# Side-chain replacements in a minibinder against a DjlA N-terminal domain protein

Target sequence: MNEQTSAIIRALVPVAWADGEFADKEREVLDALLDAYEATEEEKAALRDYAKEKRTLDDINLQDLSAADRRVLLQLAVLVSFADGEQHAAESKLLSELVTKLKIPADEAKSVMAEAEARAKKNLKLL

Starting binder sequence: SEEAMKDAGSFKIYYYYIKRKFLRARKNGDREEERENREELRILAEAIVKYARQGGLFEDARKFKAIYRELQ

Predicted complex (target, then binder):
């Protein structure tokens, strides 16, 4: 993985922890992301170690994330929220909090999320 | 196209998510879930080949074509 992708995926750990628990489902999705981006075993181990400690959205280091990186992070967070086939109200609220934390303008956030939701539904419809 | 490239990336994430389920079902001896997951993996691999080609991701297209054949 390149440094930019690594920073984005690292920021997903606080997102996965945001309700106070890092569930098996979210762990499985993060592992799948690492495989899809061809992470080395060393990179996987580092992310797992980072994920051992409870995180909040305040742990997202915005200085590591360009404006473009924050939009990619939001896209991936939406994708994760559909992992079990549906997005639930609690996940929708979390995504709104993430948009605020990332300082993404409301019109851009709406566009990014709509595109990501459409893509997630397209994936699920295939199955 | 750029959209096809994004679609291929998204399908790859789902592919690896289902692959973890598939391997767990096999390890646990859950033959019905293993069968269902195998079909899901086949569908995803075929979609990845299609969208990767359209998105210019030719290494991914080759890789998942081989995977698709193995899942037959």
């Amino acid at each position: 993985m390149n440094e930019q992708t690594s920073a984005i995926i690292r920021a997903l750990v606080p997102v996965a922890w945001a309700d106070g628990e890092f569930a098996d489902k979210e762990r499985e999705v993060l592992d799948a992301l690492l495989d899809a981006y061809e992470a080395t075993e060393e990179e996987k181990a580092a992310l797992r170690d980072y994920a051992k400690e409870k995180r909040t959205l305040d742990d997202i280091n915005l200085q590591d994330l360009s404006a473009a990186d924050r939009r990619v992070l939001l896209q991936l967070a939406v994708l994760v929220s559909f992992a079990d086939g549906e997005q639930h109200a609690a996940e929708s609220k979390l995504l709104s909090e993430l948009v605020t934390k990332l300082k993404i303008p409301a019109d851009e956030a709406k566009s990014v999320m709509a595109e990501a939701e459409a893509r997630a539904k397209k994936n699920l419809k295939l199955l | 196209s750029e959209e096809a490239m994004k679609d291929a990336g998204s399908f790859k994430i789902y592919y690896y998510y289902i692959k973890r389920k598939f391997l767990r079902a096999r390890k646990n001896g859950d033959r019905e879930e293993e069968r269902e997951n195998r079909e899901e993996l086949r569908i995803l691999a075929e979609a990845i080949v299609k969208y990767a080609r359209q998105g210019g991701l030719f290494e991914d297209a080759r890789k998942f074509k081989a995977i698709y054949r193995e899942l037959q």

The target was a bacterial co-chaperone DjlA N-terminal domain-containing protein. Its largely helical site combined an acidic edge (E28, D31, D35), a hydrophobic middle (V29, A32, L33, A36, L79) and a C-terminal stretch bearing R119, K122, N123, L126 and L127. The 72-residue binder met it mainly through helix 1, with helix 2 beside the target's last residues.

All structures and effects on binding described here came from computation, not experiment. Each candidate was built on the running best, initially the starting binder, and replacement positions always refer to the binder.

## Y to W at position 17, I to L at position 43

Predicted affinity was lower, and the candidate was dropped. On helix 1, W17 still lay against target E28 and V29 and also reached A83. On helix 2, L43 nearly lost contact with target L126. Either replacement could have been responsible.

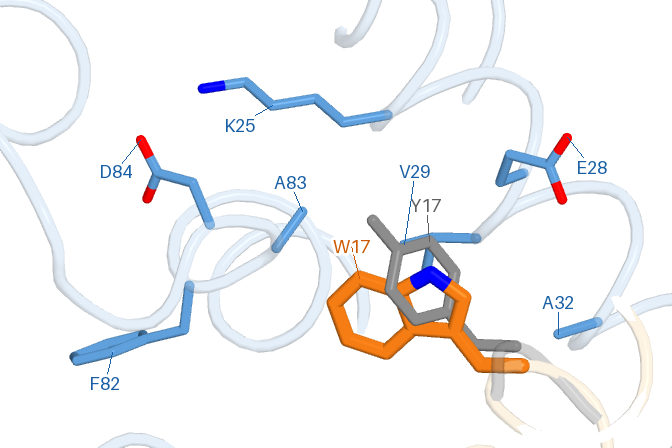
Y to W at position 17 near target E28, V29 and A83, with the old side chain gray, the new orange and target residues blue. Only one of the repeated predictions is pictured each time, with dashes for its possible hydrogen bonds; the text follows the consensus of the predictions, so the two can differ.

## E to D at position 3, Y to G at position 14

Predicted affinity was essentially unchanged, so the starting binder stayed. The shorter D3 lost the salt bridge to target R119, and G14 gave up the ring's packing against target L79 and N123. The binder's S10 gained a backbone hydrogen bond to target N123, but the contacts did not explain why the losses cost so little.

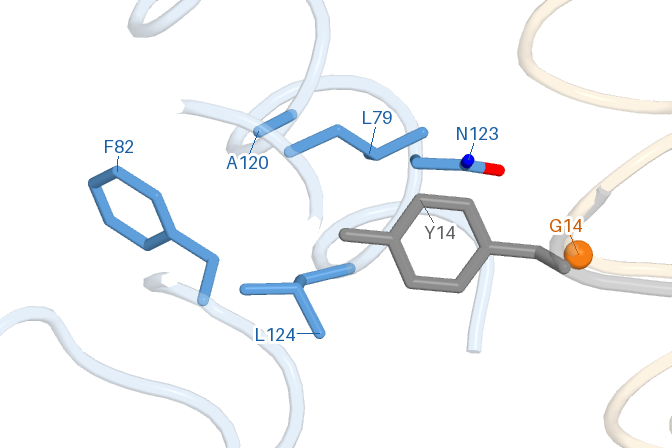
Y to G at position 14, beside target L79 and N123.

## Y to I at position 16, E to M at position 40

This pair gave much lower predicted affinity and was discarded. Y16 had covered target A32, D35 and A36, whereas I16 met V29, A32 and L33 in a shifted binding pose. M40 only grazed target L127. A short, branched side chain may have been a poor substitute for the broad ring.

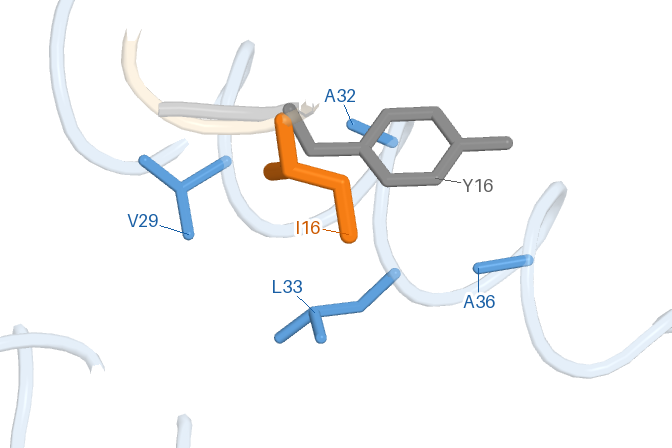
Y to I at position 16 near target V29, A32 and L33, with the old binder laid onto the new pose.

## Y to T at position 16, R to K at position 24

Predicted affinity fell far below that of the running best. The binder could not be placed reliably, leaving its new contacts unknown. The replacements removed the ring over target A32, D35 and A36 and altered the salt-bridge partner of target E28. Since lysine preserves the charge, the missing ring seemed the likelier cause.

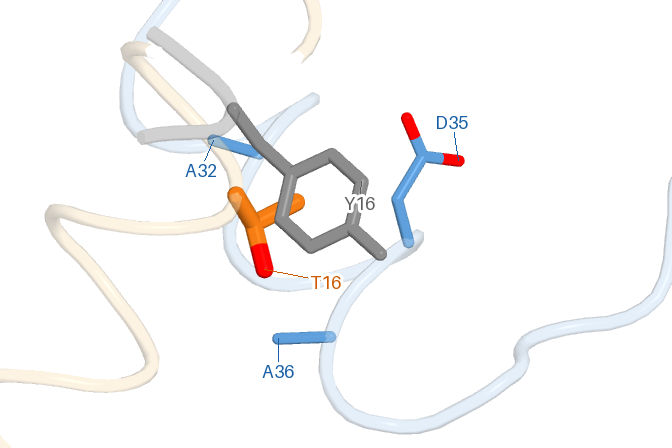
Y to T at position 16, with target A32, D35 and A36.

## F to Y at position 11, Y to F at position 17

The candidate was rejected with much lower predicted affinity. F11 had rested against target N123 and L126, and Y17 against target E28 and V29. Only a hydroxyl was added to one ring and removed from the other, yet no dependable model of the complex emerged to show which mattered.

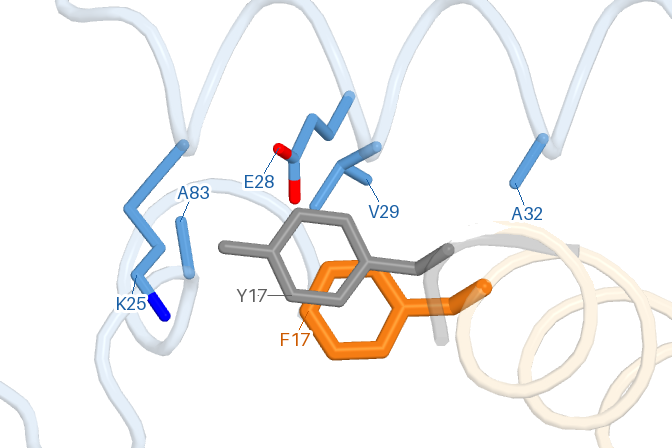
Y to F at position 17, near target E28 and V29.

## S to A at position 10, E to R at position 39

Predicted affinity was higher, making this the running best. A10 gave up serine's hydrogen bond to target N123 but kept contact with R119 and added L79, a suitable neighbor for a methyl group. On helix 2, where E39 had no stable partner, R39 hydrogen-bonded to the backbone of target L127. The binder's Y14 also gained a hydrogen bond to the backbone of target L79. Neither replacement could be credited alone.

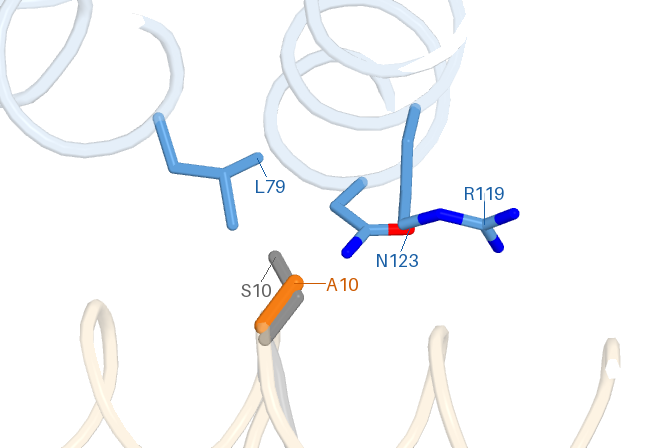
S to A at position 10, among target L79, R119 and N123.

## Y to E at position 17, L to F at position 44

Predicted affinity dropped sharply, and neither replacement was kept. In the running best, Y17 touched target E28, V29 and A83 and hydrogen-bonded to D84. E17 made only glancing contacts, and its charge was probably unwelcome near those two acids. F44 lay against target L127, as leucine had.

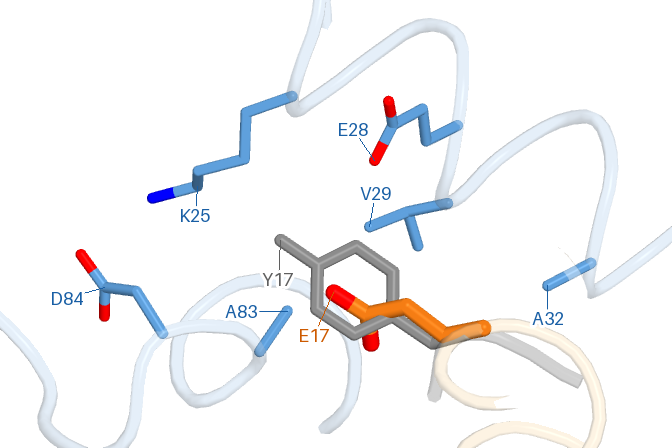
Y to E at position 17, near target E28, V29, A83 and D84.

## A to Q at position 10, K to A at position 12

Much lower predicted affinity ruled this pair out. A12 lost lysine's hydrogen bond to the backbone of target A36. Q10 still touched target L79 and R119, but the binder's Y14 lost its hydrogen bond to target L79 and its packing against A120, suggesting that glutamine crowded the area.

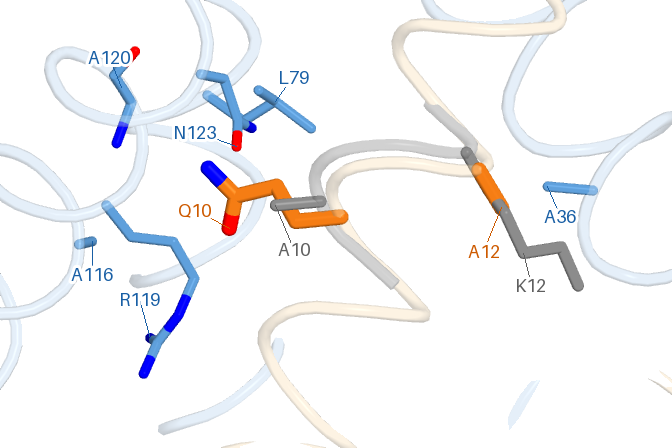
A to Q at position 10 and K to A at position 12, with target A36, L79 and R119.

## I to R at position 18, E to K at position 40

The candidate became the running best, with higher predicted affinity. R18 just brushed target L127, where I18 had made no lasting contact, and K40 leaned on L127 as glutamate had. The binder's R20 lost its salt bridge to target E28. These contacts did not explain the gain, though added positive charge may have suited the end of the target chain.

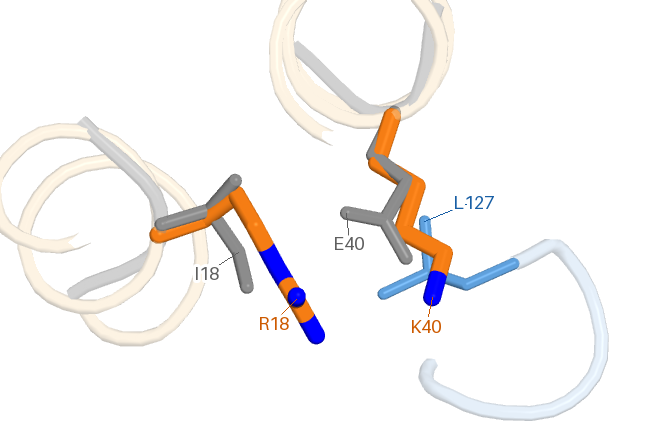
I to R at position 18 and E to K at position 40, around target L127.

## L to F at position 44, F to T at position 58

Predicted affinity came out lower, leaving the running best in place. Position 44 touched target L127 with either side chain, and position 58, on helix 3, had no persistent target contact before or after. The contacts offered no clear cause, although the bulkier F44 may have fitted less well.

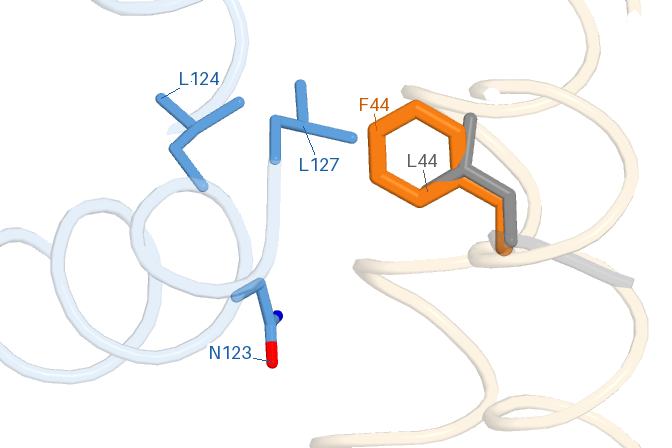
L to F at position 44, beside target N123, L124 and L127.

## F to L at position 11, R to I at position 20, F to T at position 58

Together these raised predicted affinity, and all three were carried forward. L11 kept contact with target N123 but not L126. I20 stayed against target E28 while losing arginine's salt bridge to D31, and T58 remained off the interface. The binder's D7 gained a hydrogen bond to target N123, so smaller side chains perhaps let helix 1 settle better.

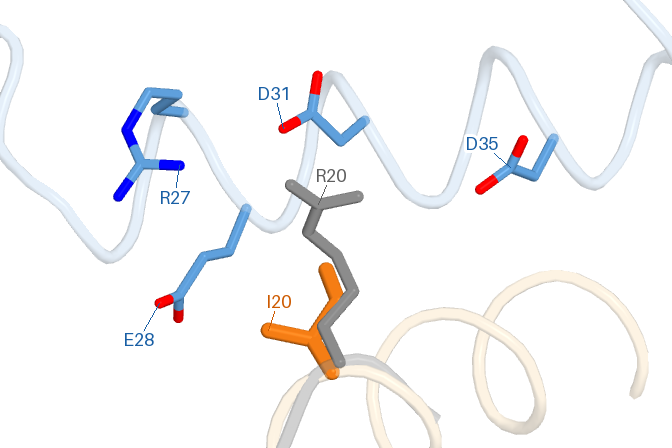
R to I at position 20, near target E28 and D31.

## D to Y at position 7, L to W at position 44

Predicted affinity was far lower, and the pair was set aside. Both new rings formed hydrogen bonds to target N123, but Y7 could not replace aspartate's salt bridges to target R119 and K122. The binder's K6 also lost its bridge to target E115. Lost charge pairing, added bulk or both probably outweighed the new contacts.

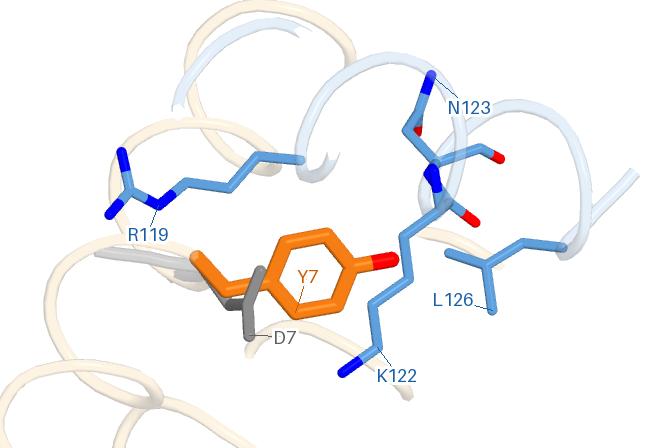
D to Y at position 7, with target R119, K122 and N123.

## K to S at position 6, A to Y at position 10

A large fall in predicted affinity eliminated this candidate. S6 lost the salt bridge to target E115, while Y10 remained against target L79 and R119. The binder's E3 parted from target R119, and its M5 found target V72 and Q75, suggesting that the start of helix 1 had moved, possibly to accommodate the ring.

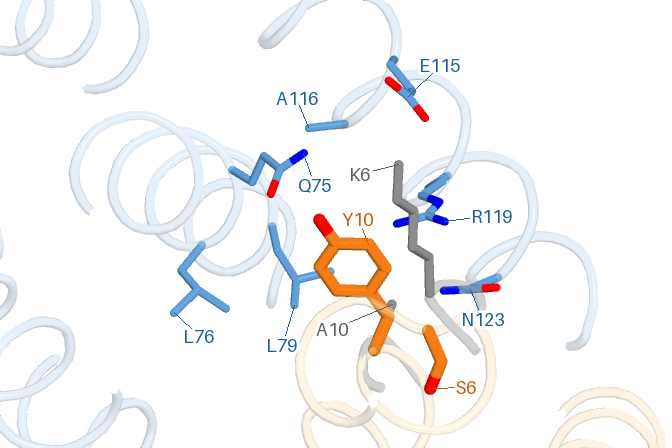
K to S at position 6 and A to Y at position 10, near target L79, E115 and R119.

## E to R at position 3, A to V at position 10, Y to R at position 17

The running best held, as predicted affinity was lower. R3 lost the salt bridge to target R119, and R17 lost tyrosine's contacts with target E28 and D84, though it bonded to the backbone of A83. V10 added contact with target N123, but the binder's Y14 again lost its hydrogen bond to target L79, consistent with crowding.

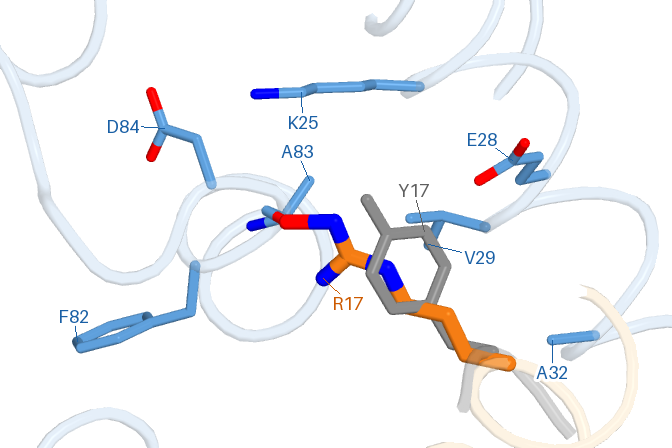
Y to R at position 17, near target V29, A83 and D84.

## R to L at position 24, K to G at position 40

Predicted affinity stayed about level, and the replacements were not adopted. L24 lost the salt bridge to target E28, and G40 scarcely reached target L127. The binder's K21 switched its salt bridge from target D84 to E28, which may have compensated.

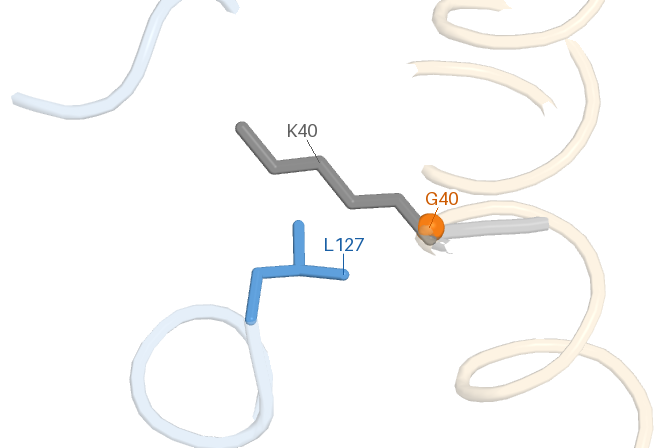
K to G at position 40, next to target L127.

## E to Y at position 3, Y to M at position 16, Y to E at position 17

This combination had much lower predicted affinity and was not kept. Its bound arrangement was too uncertain to interpret. It removed a salt-bridge partner of target R119 and both rings facing the target helix from E28 to A36, plausibly leaving too little to anchor helix 1.

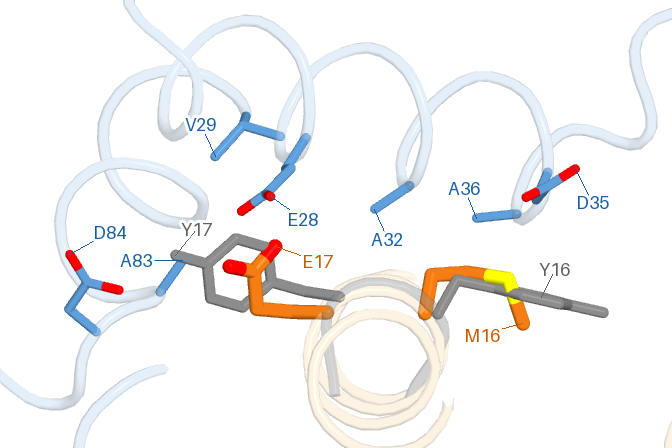
Y to M at position 16 and Y to E at position 17 near target E28, A32, A36 and D84, with the variant laid onto the earlier pose.

## The overall best design

Final binder sequence: SEEAMKDAGALKIYYYYRKIKFLRARKNGDREEERENRRKLRILAEAIVKYARQGGLTEDARKFKAIYRELQ

The best design carried A10, L11, R18, I20, R39, K40 and T58. Its predicted affinity was much higher than the starting binder's, and its interface was modelled with confidence.

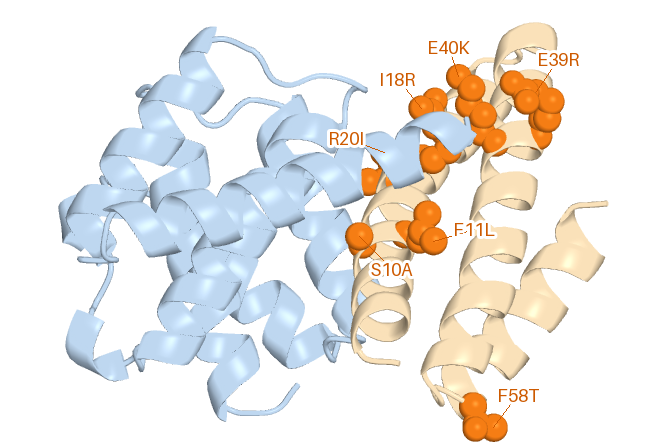
The whole final complex, with the target pale blue, the binder pale orange and side chains that differ from the start as orange spheres.

## What the predictions favored

Replacements always came in groups, so preferences at single positions are inferences. Helix 1 carried the interface, and the predictions favored tyrosines at positions 16 and 17, lying across the target helix from E28 to A36. Every candidate that changed either had lower predicted affinity.

They also favored a small alanine at position 10 against target L79, an aspartate at 7 facing target R119 and K122, and lysines at 6 and 12 for target E115 and the A36 backbone. Aliphatic side chains at 11 and 20 accompanied gains, as did basic ones at 18, 39 and 40 near target L127. Positions 14, 24 and 40 tolerated losing contacts.

The changes to avoid were side chains larger than serine at position 10, aromatic rings in place of leucine at 44, and any loss of tyrosine at 16 or 17, particularly an acid at 17 near target E28 and D84.